# Optimizing a Minibinder Against a Beta-Barrel Assembly-Enhancing Protease, One Swap at a Time

The target is the beta-barrel assembly-enhancing protease from Betaproteobacteria; the sequence shown may be one domain of it.

Target sequence: MLAEKAGLQEVMEQLLRKIIARQPDYHHAYNALGYVLADRGVQLEEARQLIEKALEYAPGDPYITDSLGWVQFRLGNLSRALELLESAYKKRPDAEIAAHLGEVLWTLQQQDAARNIWREGLRQSPDNEVLQGTLRRLGVQP

Starting binder, a 66-residue minibinder: SRFFKHARLFKFIAKIIVESKEFEKEFQEMIEEYPEIPEVQDFRAWLEENKEEIEKEKAEVAKARQ

Here is the predicted structure of the unmutated complex.
């Protein structure tokens, strides 16, 4: 039962669970739900399981692989996160994936590699909101 | 921007909207049901700003289905 004041994440979660109930092999819904839960920060293992389910139905999808890498990063699994994000970025060198990969590298103290990845992302999409937000949060000018 | 917190989520929802008119209708109904939630207002605004790209992707999906 929703609280008296529902937020976006609660409303989205409820709707996405309805979609999964009607189409239980729909990878976009599993990925979106996993992302919603991960963004809340308290159900990271469930988020991981949902995103892994999405990959079962869409193996190799670089954006879902990116989501899994990010969740693994949030869980503290840095080596796994790096592996996943490098794979996703190689398949799709997207500025949002660059943001995530760079942050994992930064956390691993590989600052030169992180800056290089972020510069690649900025060259492709200078105004990408995820990448700009990451750099601002970390206080980095690559 | 106003969307940075949820931009990734909105893009994932856009994939659903691109592929399914039935599910798109449900997201539109959610927007109309919760007009007072600030982040729902952000989602509505984001959909409008990205309308051209969403319609382009719908056309690509429709072409692939033929």
């Amino acid at each position: 039962m929703l609280a008296e004041k529902a937020g976006l994440q609660e409303v989205m979660e409820q709707l996405l669970r309805k979609i999964i109930a009607r189409q239980p092999d729909y990878h976009h819904a599993y990925n979106a739900l996993g992302y919603v839960l991960a963004d809340r920060g308290v159900q990271l293992e469930e988020a991981r399981q949902l995103i892994e389910k999405a990959l079962e139905y869409a193996p190799g999808d670089p954006y879902i692989t990116d989501s899994l890498g990010w969740v693994q990063f949030r869980l503290g699994n840095l080596s796994r996160a790096l592996e996943l994000l490098e794979s996703a970025y190689k398949k799709r060198p997207d500025a949002e994936i660059a943001a995530h990969l760079g942050e994992v590298l930064w956390t691993l103290q590989q600052q030169d590699a992180a800056r290089n990845i972020w510069r690649e992302g900025l060259r492709q999409s200078p105004d990408n909101e995820v990448l700009q937000g990451t750099l601002r949060r970390l206080g980095v000018q690559p | 921007s106003r969307f940075f917190k949820h931009a990734r989520l909105f893009k994932f929802i856009a994939k659903i909207i691109v592929e399914s008119k039935e599910f798109e209708k449900e997201f539109q109904e959610m927007i109309e049901e919760y007009p007072e939630i600030p982040e729902v207002q952000d989602f509505r605004a984001w959909l409008e700003e990205n309308k051209e790209e969403i319609e382009k992707e719908k056309a690509e999906v429709a072409k692939a289905r033929q």

Every structure and every binding outcome below was computed, not measured.

## Step 1: H6I

Against the starting design, which was the current lead, the H6I variant was predicted to lose on affinity by a wide margin. The lead stayed as it was. Binder position 6 lies in the loop before helix 1, where H6 rested against the target's L8 and Q9. I6 kept the L8 contact but lost the one to Q9. L8 is greasy and Q9 is polar, so a likely reason is that a purely hydrophobic side chain suited only half of this spot.

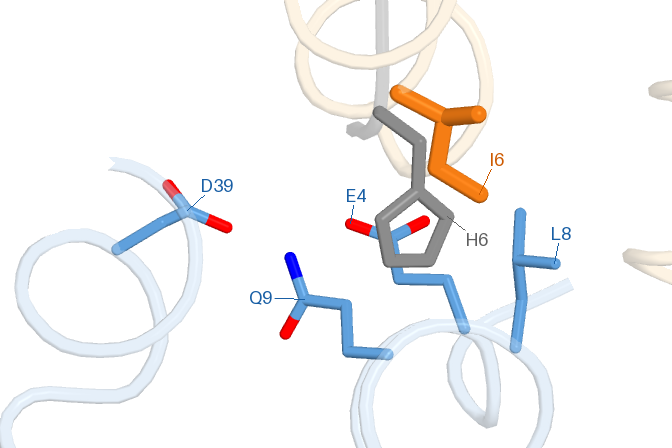
The H6I swap, with the old side chain in gray, the new one in orange and target residues, including L8 and Q9, in blue. Throughout, dashed lines are the polar contacts of just the one model drawn; the discussion ignores those that don't recur across predictions.

## Step 2: F23Y

Computationally, the binder carrying F23Y bound favorably compared with the current lead, and it became the new lead. Position 23 is on the binder's helix 2. F23 had lain against the target's I19, R22 and Y26. Y23 kept I19 and Y26, gave up R22, and formed a hydrogen bond to the target's Q23. Tyrosine keeps the aromatic ring and adds a hydroxyl, which probably suits a site that is part greasy, part polar. Contacts also appeared elsewhere, from the binder's F3 to D127, K5 to E129 and R8 to Y63, so the new hydrogen bond may not be the whole story.

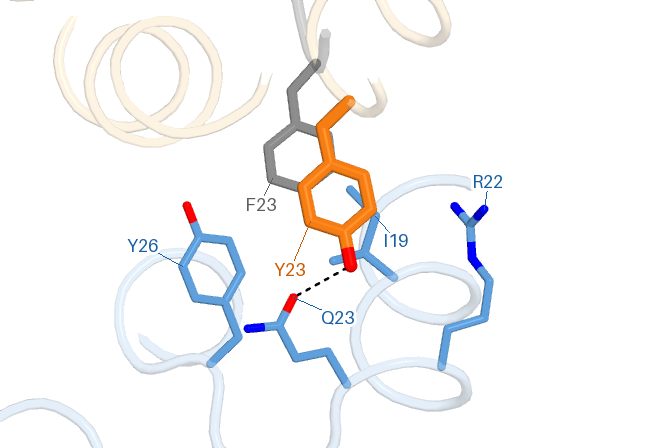
The F23Y swap beside the target's I19, R22, Q23 and Y26.

## Step 3: F27N

Next to the current lead, now carrying Y23, the F27N variant was predicted to bind the target much worse. The swap was dropped. F27 sits on helix 2 and nestled among the target's M12, L15 and I19, all hydrophobic. With N27, the model could not settle on a trustworthy placement, so there are no new contacts to read. The likely problem is polarity: asparagine offers little to a greasy patch.

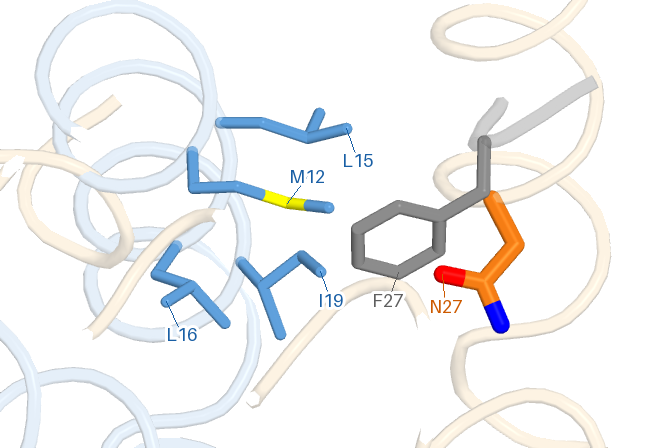
The F27N swap, with the variant laid onto the earlier design's pose, near the target's M12, L15, L16 and I19.

## Step 4: Y34L

Predicted affinity class for Y34L: badly compromised. The lead was unchanged. Y34 belongs to the loop after helix 2 and touched the target's V11. L34 still reached V11, but the whole binder shifted. Its L9 now met the target's L8 and M12, and its I13 met L15, while F3 lost D127, K5 lost E129 and H6 lost Q9. Leucine is hydrophobic but lacks tyrosine's ring and hydroxyl, and that difference may be what unsettled the pose.

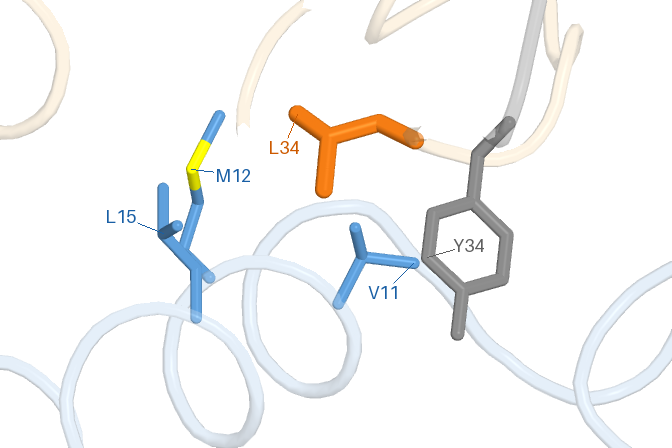
The Y34L swap, with the old binder laid onto the new pose, near the target's V11, M12 and L15.

## Step 5: Y34A

With Y34A, the overall complex was predicted to be much more loosely bound than the current lead, which therefore stood. The position is the same loop residue, whose tyrosine leaned on the target's V11. No reliable pose came out for A34, so its contacts are unknown. Alanine is far smaller than tyrosine, and the simplest inference is that too little side chain was left to cover V11.

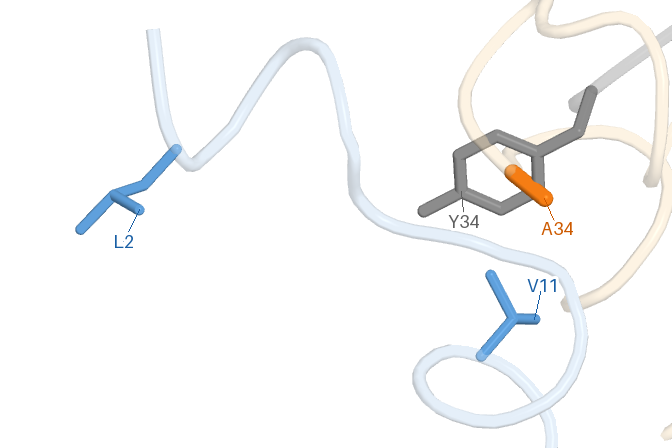
The Y34A swap near the target's L2 and V11.

## Step 6: L9I

Against the current lead, the L9I variant was predicted to lose heavily on affinity, and it was not kept. L9, on helix 1, sat against the target's Y35 and V36. I9 held both and added Q9 and D39 of the target. Around it, the binder's F4 gained E129 and K11 gained contact and a salt bridge with E96, but F3 lost D127, K5 lost E129 and R8 lost Y63. The local contacts do not explain so large a drop. Isoleucine is the same size as leucine but branched differently, so shape may matter here.

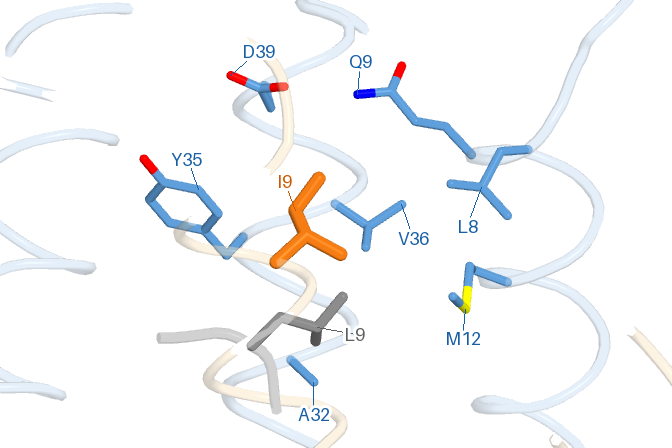
The L9I swap among the target's L8, Q9, M12, A32, Y35, V36 and D39.

## Step 7: F43Y

Computationally, the binder carrying F43Y bound far less favorably than the current lead, so F43 remained. This residue is on helix 3, where its ring contacted the target's M12. The variant gave no dependable pose. Tyrosine differs from phenylalanine only by a hydroxyl, so a plausible cause is that the added polar group was unwelcome beside a hydrophobic methionine.

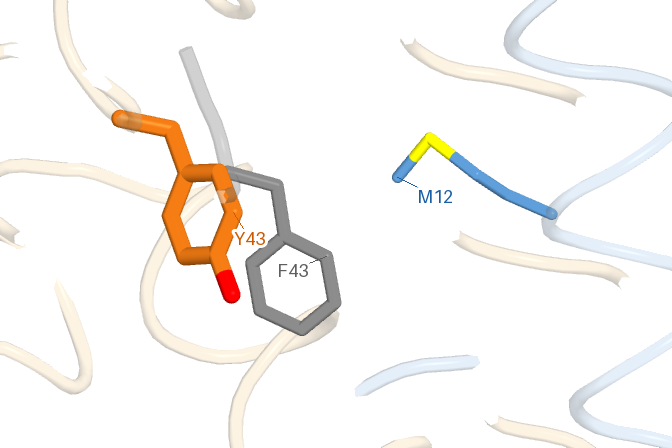
The F43Y swap next to the target's M12.

## Step 8: M30L

Next to the current lead, the M30L variant was predicted to bind the target much worse, and the lead kept its methionine. M30, on helix 2, touched the target's V11 and M12. The model was not sure enough of L30's position for contacts to be listed. Both side chains are hydrophobic, so greasiness alone cannot account for the result; methionine's longer, more flexible chain may fit better.

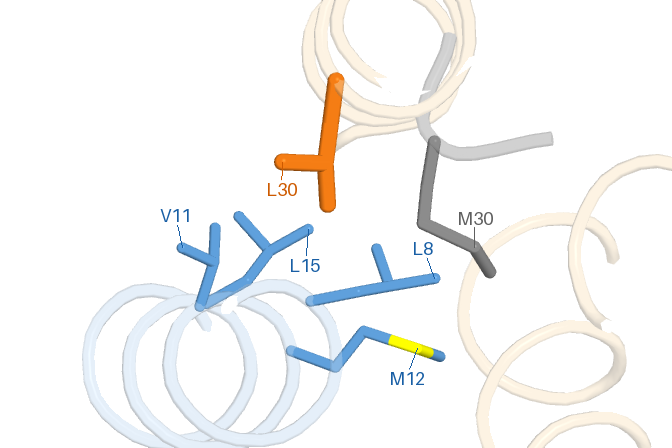
The M30L swap near the target's L8, V11, M12 and L15.

## Step 9: E39Y

Predicted affinity class for E39Y: compromised, though less severely than for most of the losing swaps so far. It was not carried forward. E39, on helix 3, touched the target's L8. Y39 covered more, reaching L8, Q9 and M12. Elsewhere, the binder's K11 gained a salt bridge with E96 and M30 gained L15, while F3 lost D127, K5 lost E129 and H6 lost L8. A bulky aromatic won contacts locally, perhaps at the expense of those in the loop before helix 1.

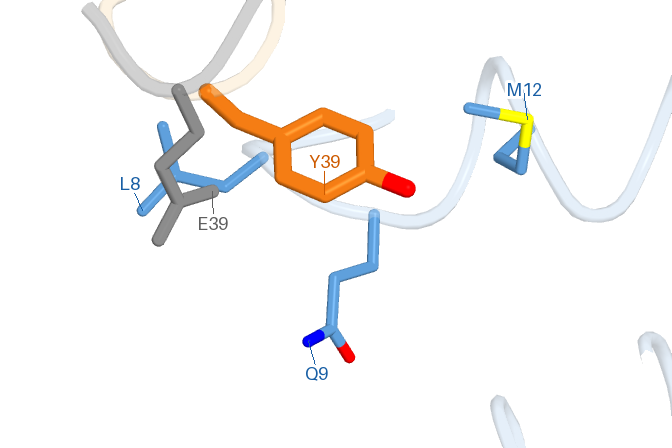
The E39Y swap, with the old binder laid onto the new pose, near the target's L8, Q9 and M12.

## Step 10: E39D

With E39D, the overall complex was predicted to be far more loosely bound than the current lead, and E39 stayed. D39 still touched the target's L8, and the binder's M30 gained a contact with L15. Nothing in those contacts explains the loss. Aspartate keeps the negative charge but is shorter, so charge alone does not seem to be enough at this position.

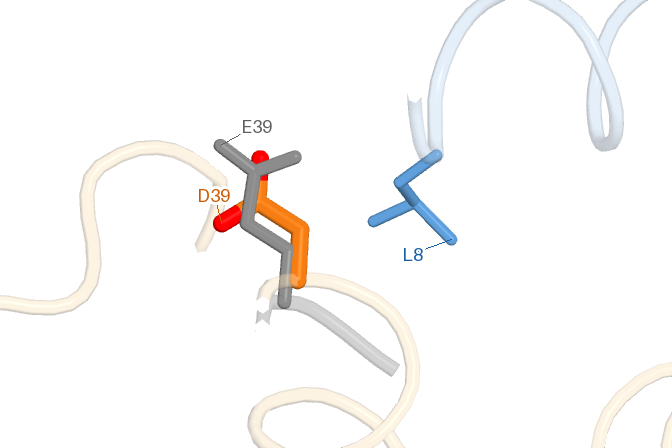
The E39D swap beside the target's L8.

## Step 11: F27W

Against the current lead, the F27W variant was predicted to lose on affinity by a large margin, leaving the lead intact. This returns to the helix 2 position facing the target's M12, L15 and I19. W27 had no pose firm enough to interpret. Tryptophan is aromatic and hydrophobic like phenylalanine but bulkier, so the inference is that the pocket lacks room for it.

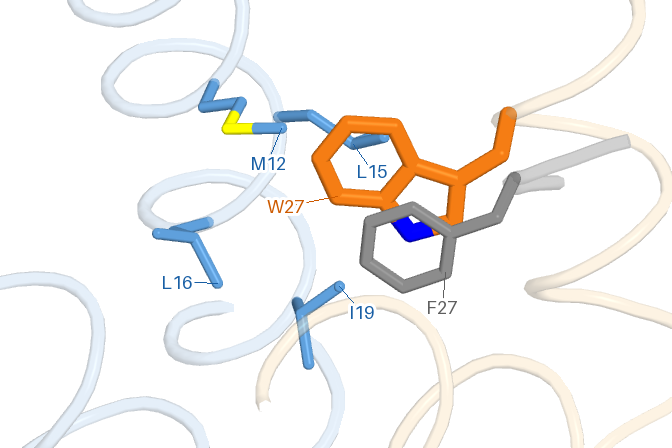
The F27W swap near the target's M12, L15, L16 and I19.

## Step 12: F27M

Computationally, the binder carrying F27M bound much less favorably than the current lead, and F27 was retained. Of the three target residues that F27 touched, M27 kept only L15, losing M12 and I19. Methionine is hydrophobic but has no ring, and its slimmer chain probably fills this site less well.

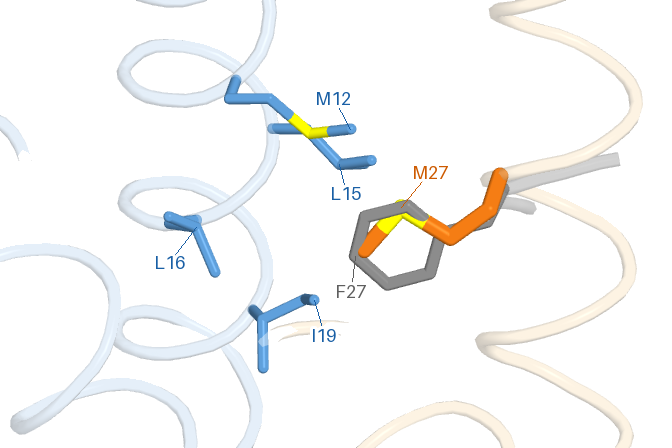
The F27M swap near the target's M12, L15, L16 and I19.

## Step 13: E39S

Next to the current lead, the E39S variant was predicted to bind the target much worse; it was set aside. On helix 3, S39 still touched the target's L8, and its side chain formed a hydrogen bond to that residue's backbone. But the binder shifted, and F3 lost D127 while F12 lost Y63. Serine is small and uncharged, and the hydrogen bond evidently did not make up for whatever glutamate provided in the model.

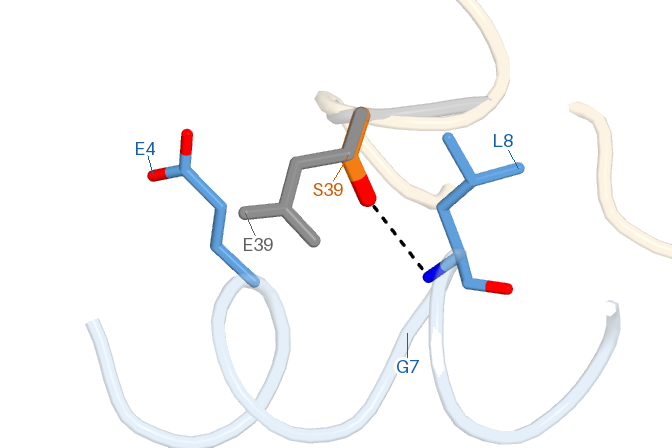
The E39S swap, with the old binder laid onto the new pose, near the target's E4, G7 and L8.

## Step 14: F3P

Predicted affinity class for F3P: improved. The swap was kept, so the current lead now carried both P3 and Y23. Position 3 is in the loop before helix 1, where F3 touched the target's D127, N128 and E129. P3 kept only D127. Meanwhile, on helix 1, the binder's I16 gained A29 and E19 gained a packing contact with Y26. The gain came despite fewer contacts at the swapped residue itself. Proline is rigid, so one possibility is that it steadied the loop.

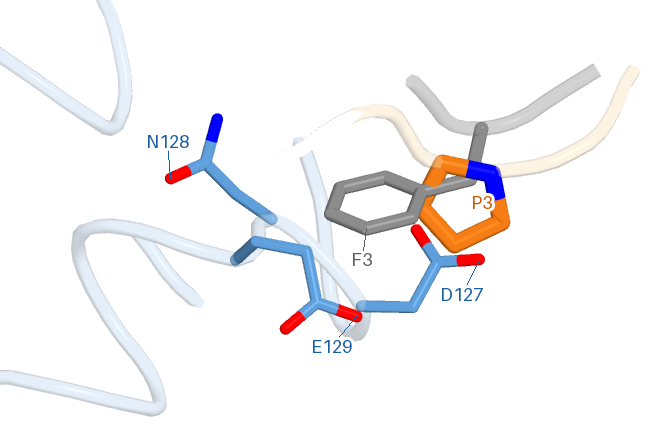
The F3P swap near the target's D127, N128 and E129.

## Step 15: L9N

With L9N, the overall complex was predicted to be much more loosely bound than the current lead, so L9 stayed. On helix 1, N9 kept the target's Y35 but lost V36. The binder's R8 gained a salt bridge with E96 and M30 gained L8, whereas P3 lost D127, H6 lost L8 and E19 lost its packing on Y26. A polar side chain is probably a poor partner for V36.

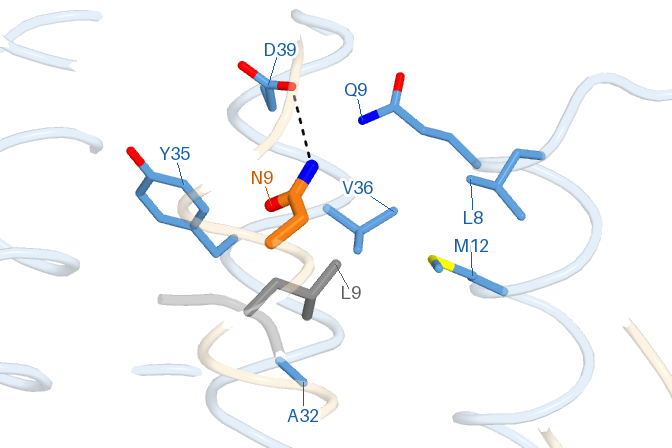
The L9N swap among the target's L8, Q9, M12, A32, Y35, V36 and D39.

## Step 16: F27Y

Against the current lead, the F27Y variant was predicted to lose on affinity, and by a lot; the lead held. On helix 2, Y27 touched the same target residues as F27: M12, L15 and I19. The only other listed change was the loss of packing between the binder's E19 and the target's Y26. Since size and ring are nearly the same, the likely culprit is the hydroxyl, a polar group placed among hydrophobic neighbors.

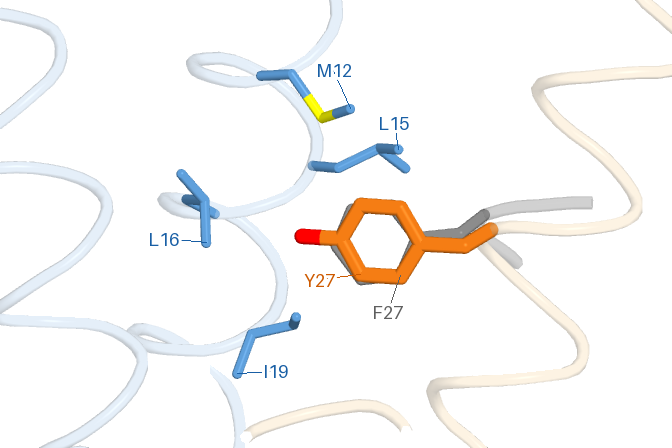
The F27Y swap near the target's M12, L15, L16 and I19.

## Step 17: M30W

Computationally, the binder carrying M30W bound far less favorably than the current lead, which was left unchanged. On helix 2, W30 kept the target's V11 and M12 and added L8. In exchange, the binder's Y34 lost V11 and I37 lost G7. Tryptophan is much larger than methionine, and it may have crowded out these neighbors.

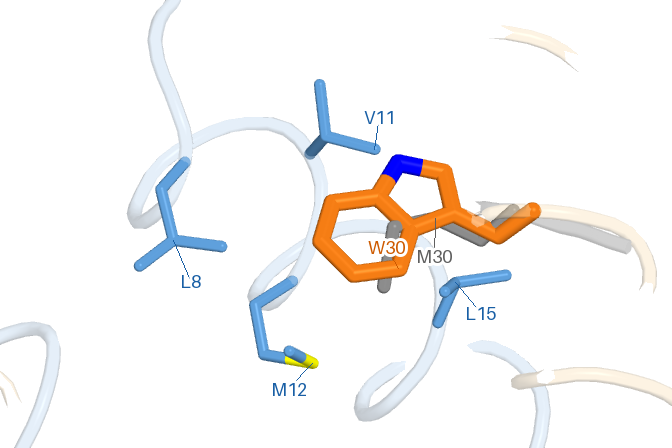
The M30W swap near the target's L8, V11, M12 and L15.

## Step 18: E39K

Next to the current lead, the E39K variant was predicted to bind the target much worse, and E39 stayed in place. The helix 3 glutamate had touched the target's L8; K39 yielded no pose that could be relied on. Lysine is long enough to reach but reverses the charge, which is the most obvious candidate for the trouble.

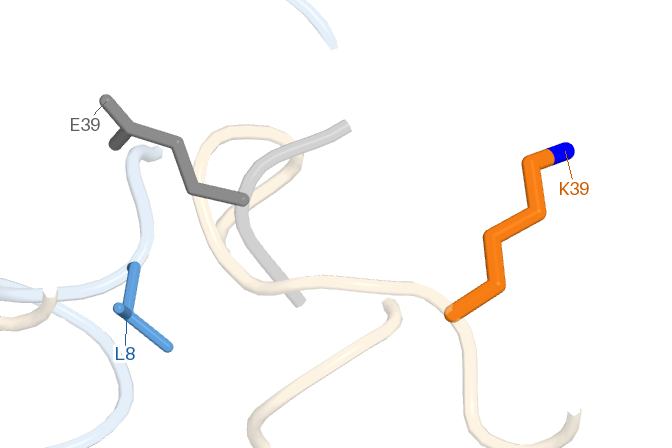
The E39K swap, with the variant laid onto the earlier design's pose, beside the target's L8.

## Step 19: Y34V

Predicted affinity class for Y34V: severely compromised. The swap was rejected. V34, in the loop after helix 2, still touched the target's V11, but the pose moved. The binder's L9 gained L8 and M12 and lost V36, M30 gained Q14, H6 lost Q9 and F12 lost Y63. Valine, like leucine, is hydrophobic without a ring, and again contact with V11 was not enough.

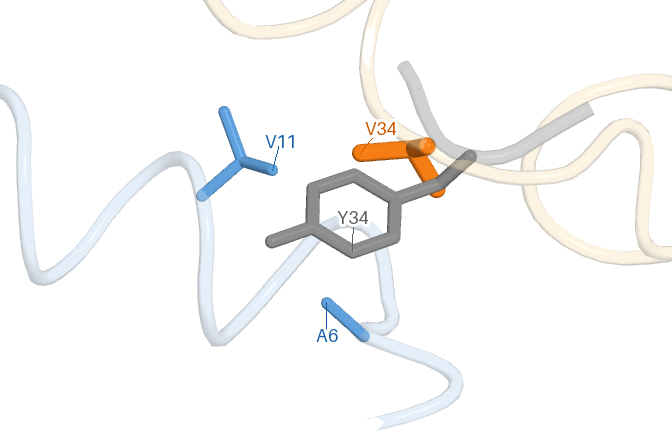
The Y34V swap, with the old binder laid onto the new pose, near the target's A6 and V11.

## The final design

The overall best is the starting design with F3P and F23Y, predicted to bind far better than the start.

Final binder sequence: SRPFKHARLFKFIAKIIVESKEYEKEFQEMIEEYPEIPEVQDFRAWLEENKEEIEKEKAEVAKARQ

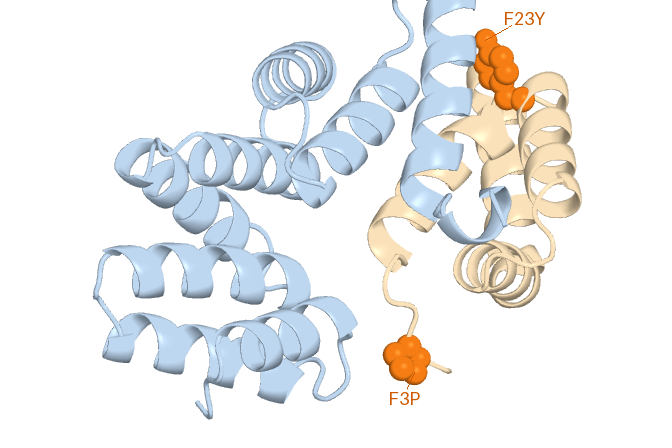
The whole final complex, with the target in pale blue, the binder in pale orange and the side chains that differ from the start as orange spheres.

## What this target wants from a binder

The predictions favor a hydrophobic core with exacting shapes. Binder position 27, facing the target's M12, L15 and I19, favored phenylalanine over every alternative tried: polar, larger, ringless or merely hydroxylated. Position 43, beside M12, also preferred phenylalanine to tyrosine. Position 30 favored methionine over leucine and tryptophan, and position 9 favored leucine over isoleucine and asparagine. At these sites, avoid polar groups, and do not assume that one greasy residue can replace another.

Elsewhere, mixed character pays. Tyrosine at position 23 is favored where hydrophobic I19 lies close to polar Q23, although other contacts changed in the same step. Tyrosine at 34 outdid leucine, valine and alanine against V11; no other aromatic was tried there. Histidine at 6 was preferred to isoleucine beside L8 and Q9.

Glutamate at 39 beat tyrosine, aspartate, serine and lysine, but its contact with L8 does not say why, so the safest advice is to leave it alone. Proline at 3 was favored over phenylalanine, perhaps through the loop's rigidity rather than its contacts.

Charge pairing completes the modelled interface. The binder's R8 meets the target's D66 and D94, while its E22 and E26 meet R22. None of these three was varied, so keeping them is sensible but untested. The broader lesson is that a swap can add contacts at its own position and still be predicted to weaken the complex, so the whole interface has to be judged together.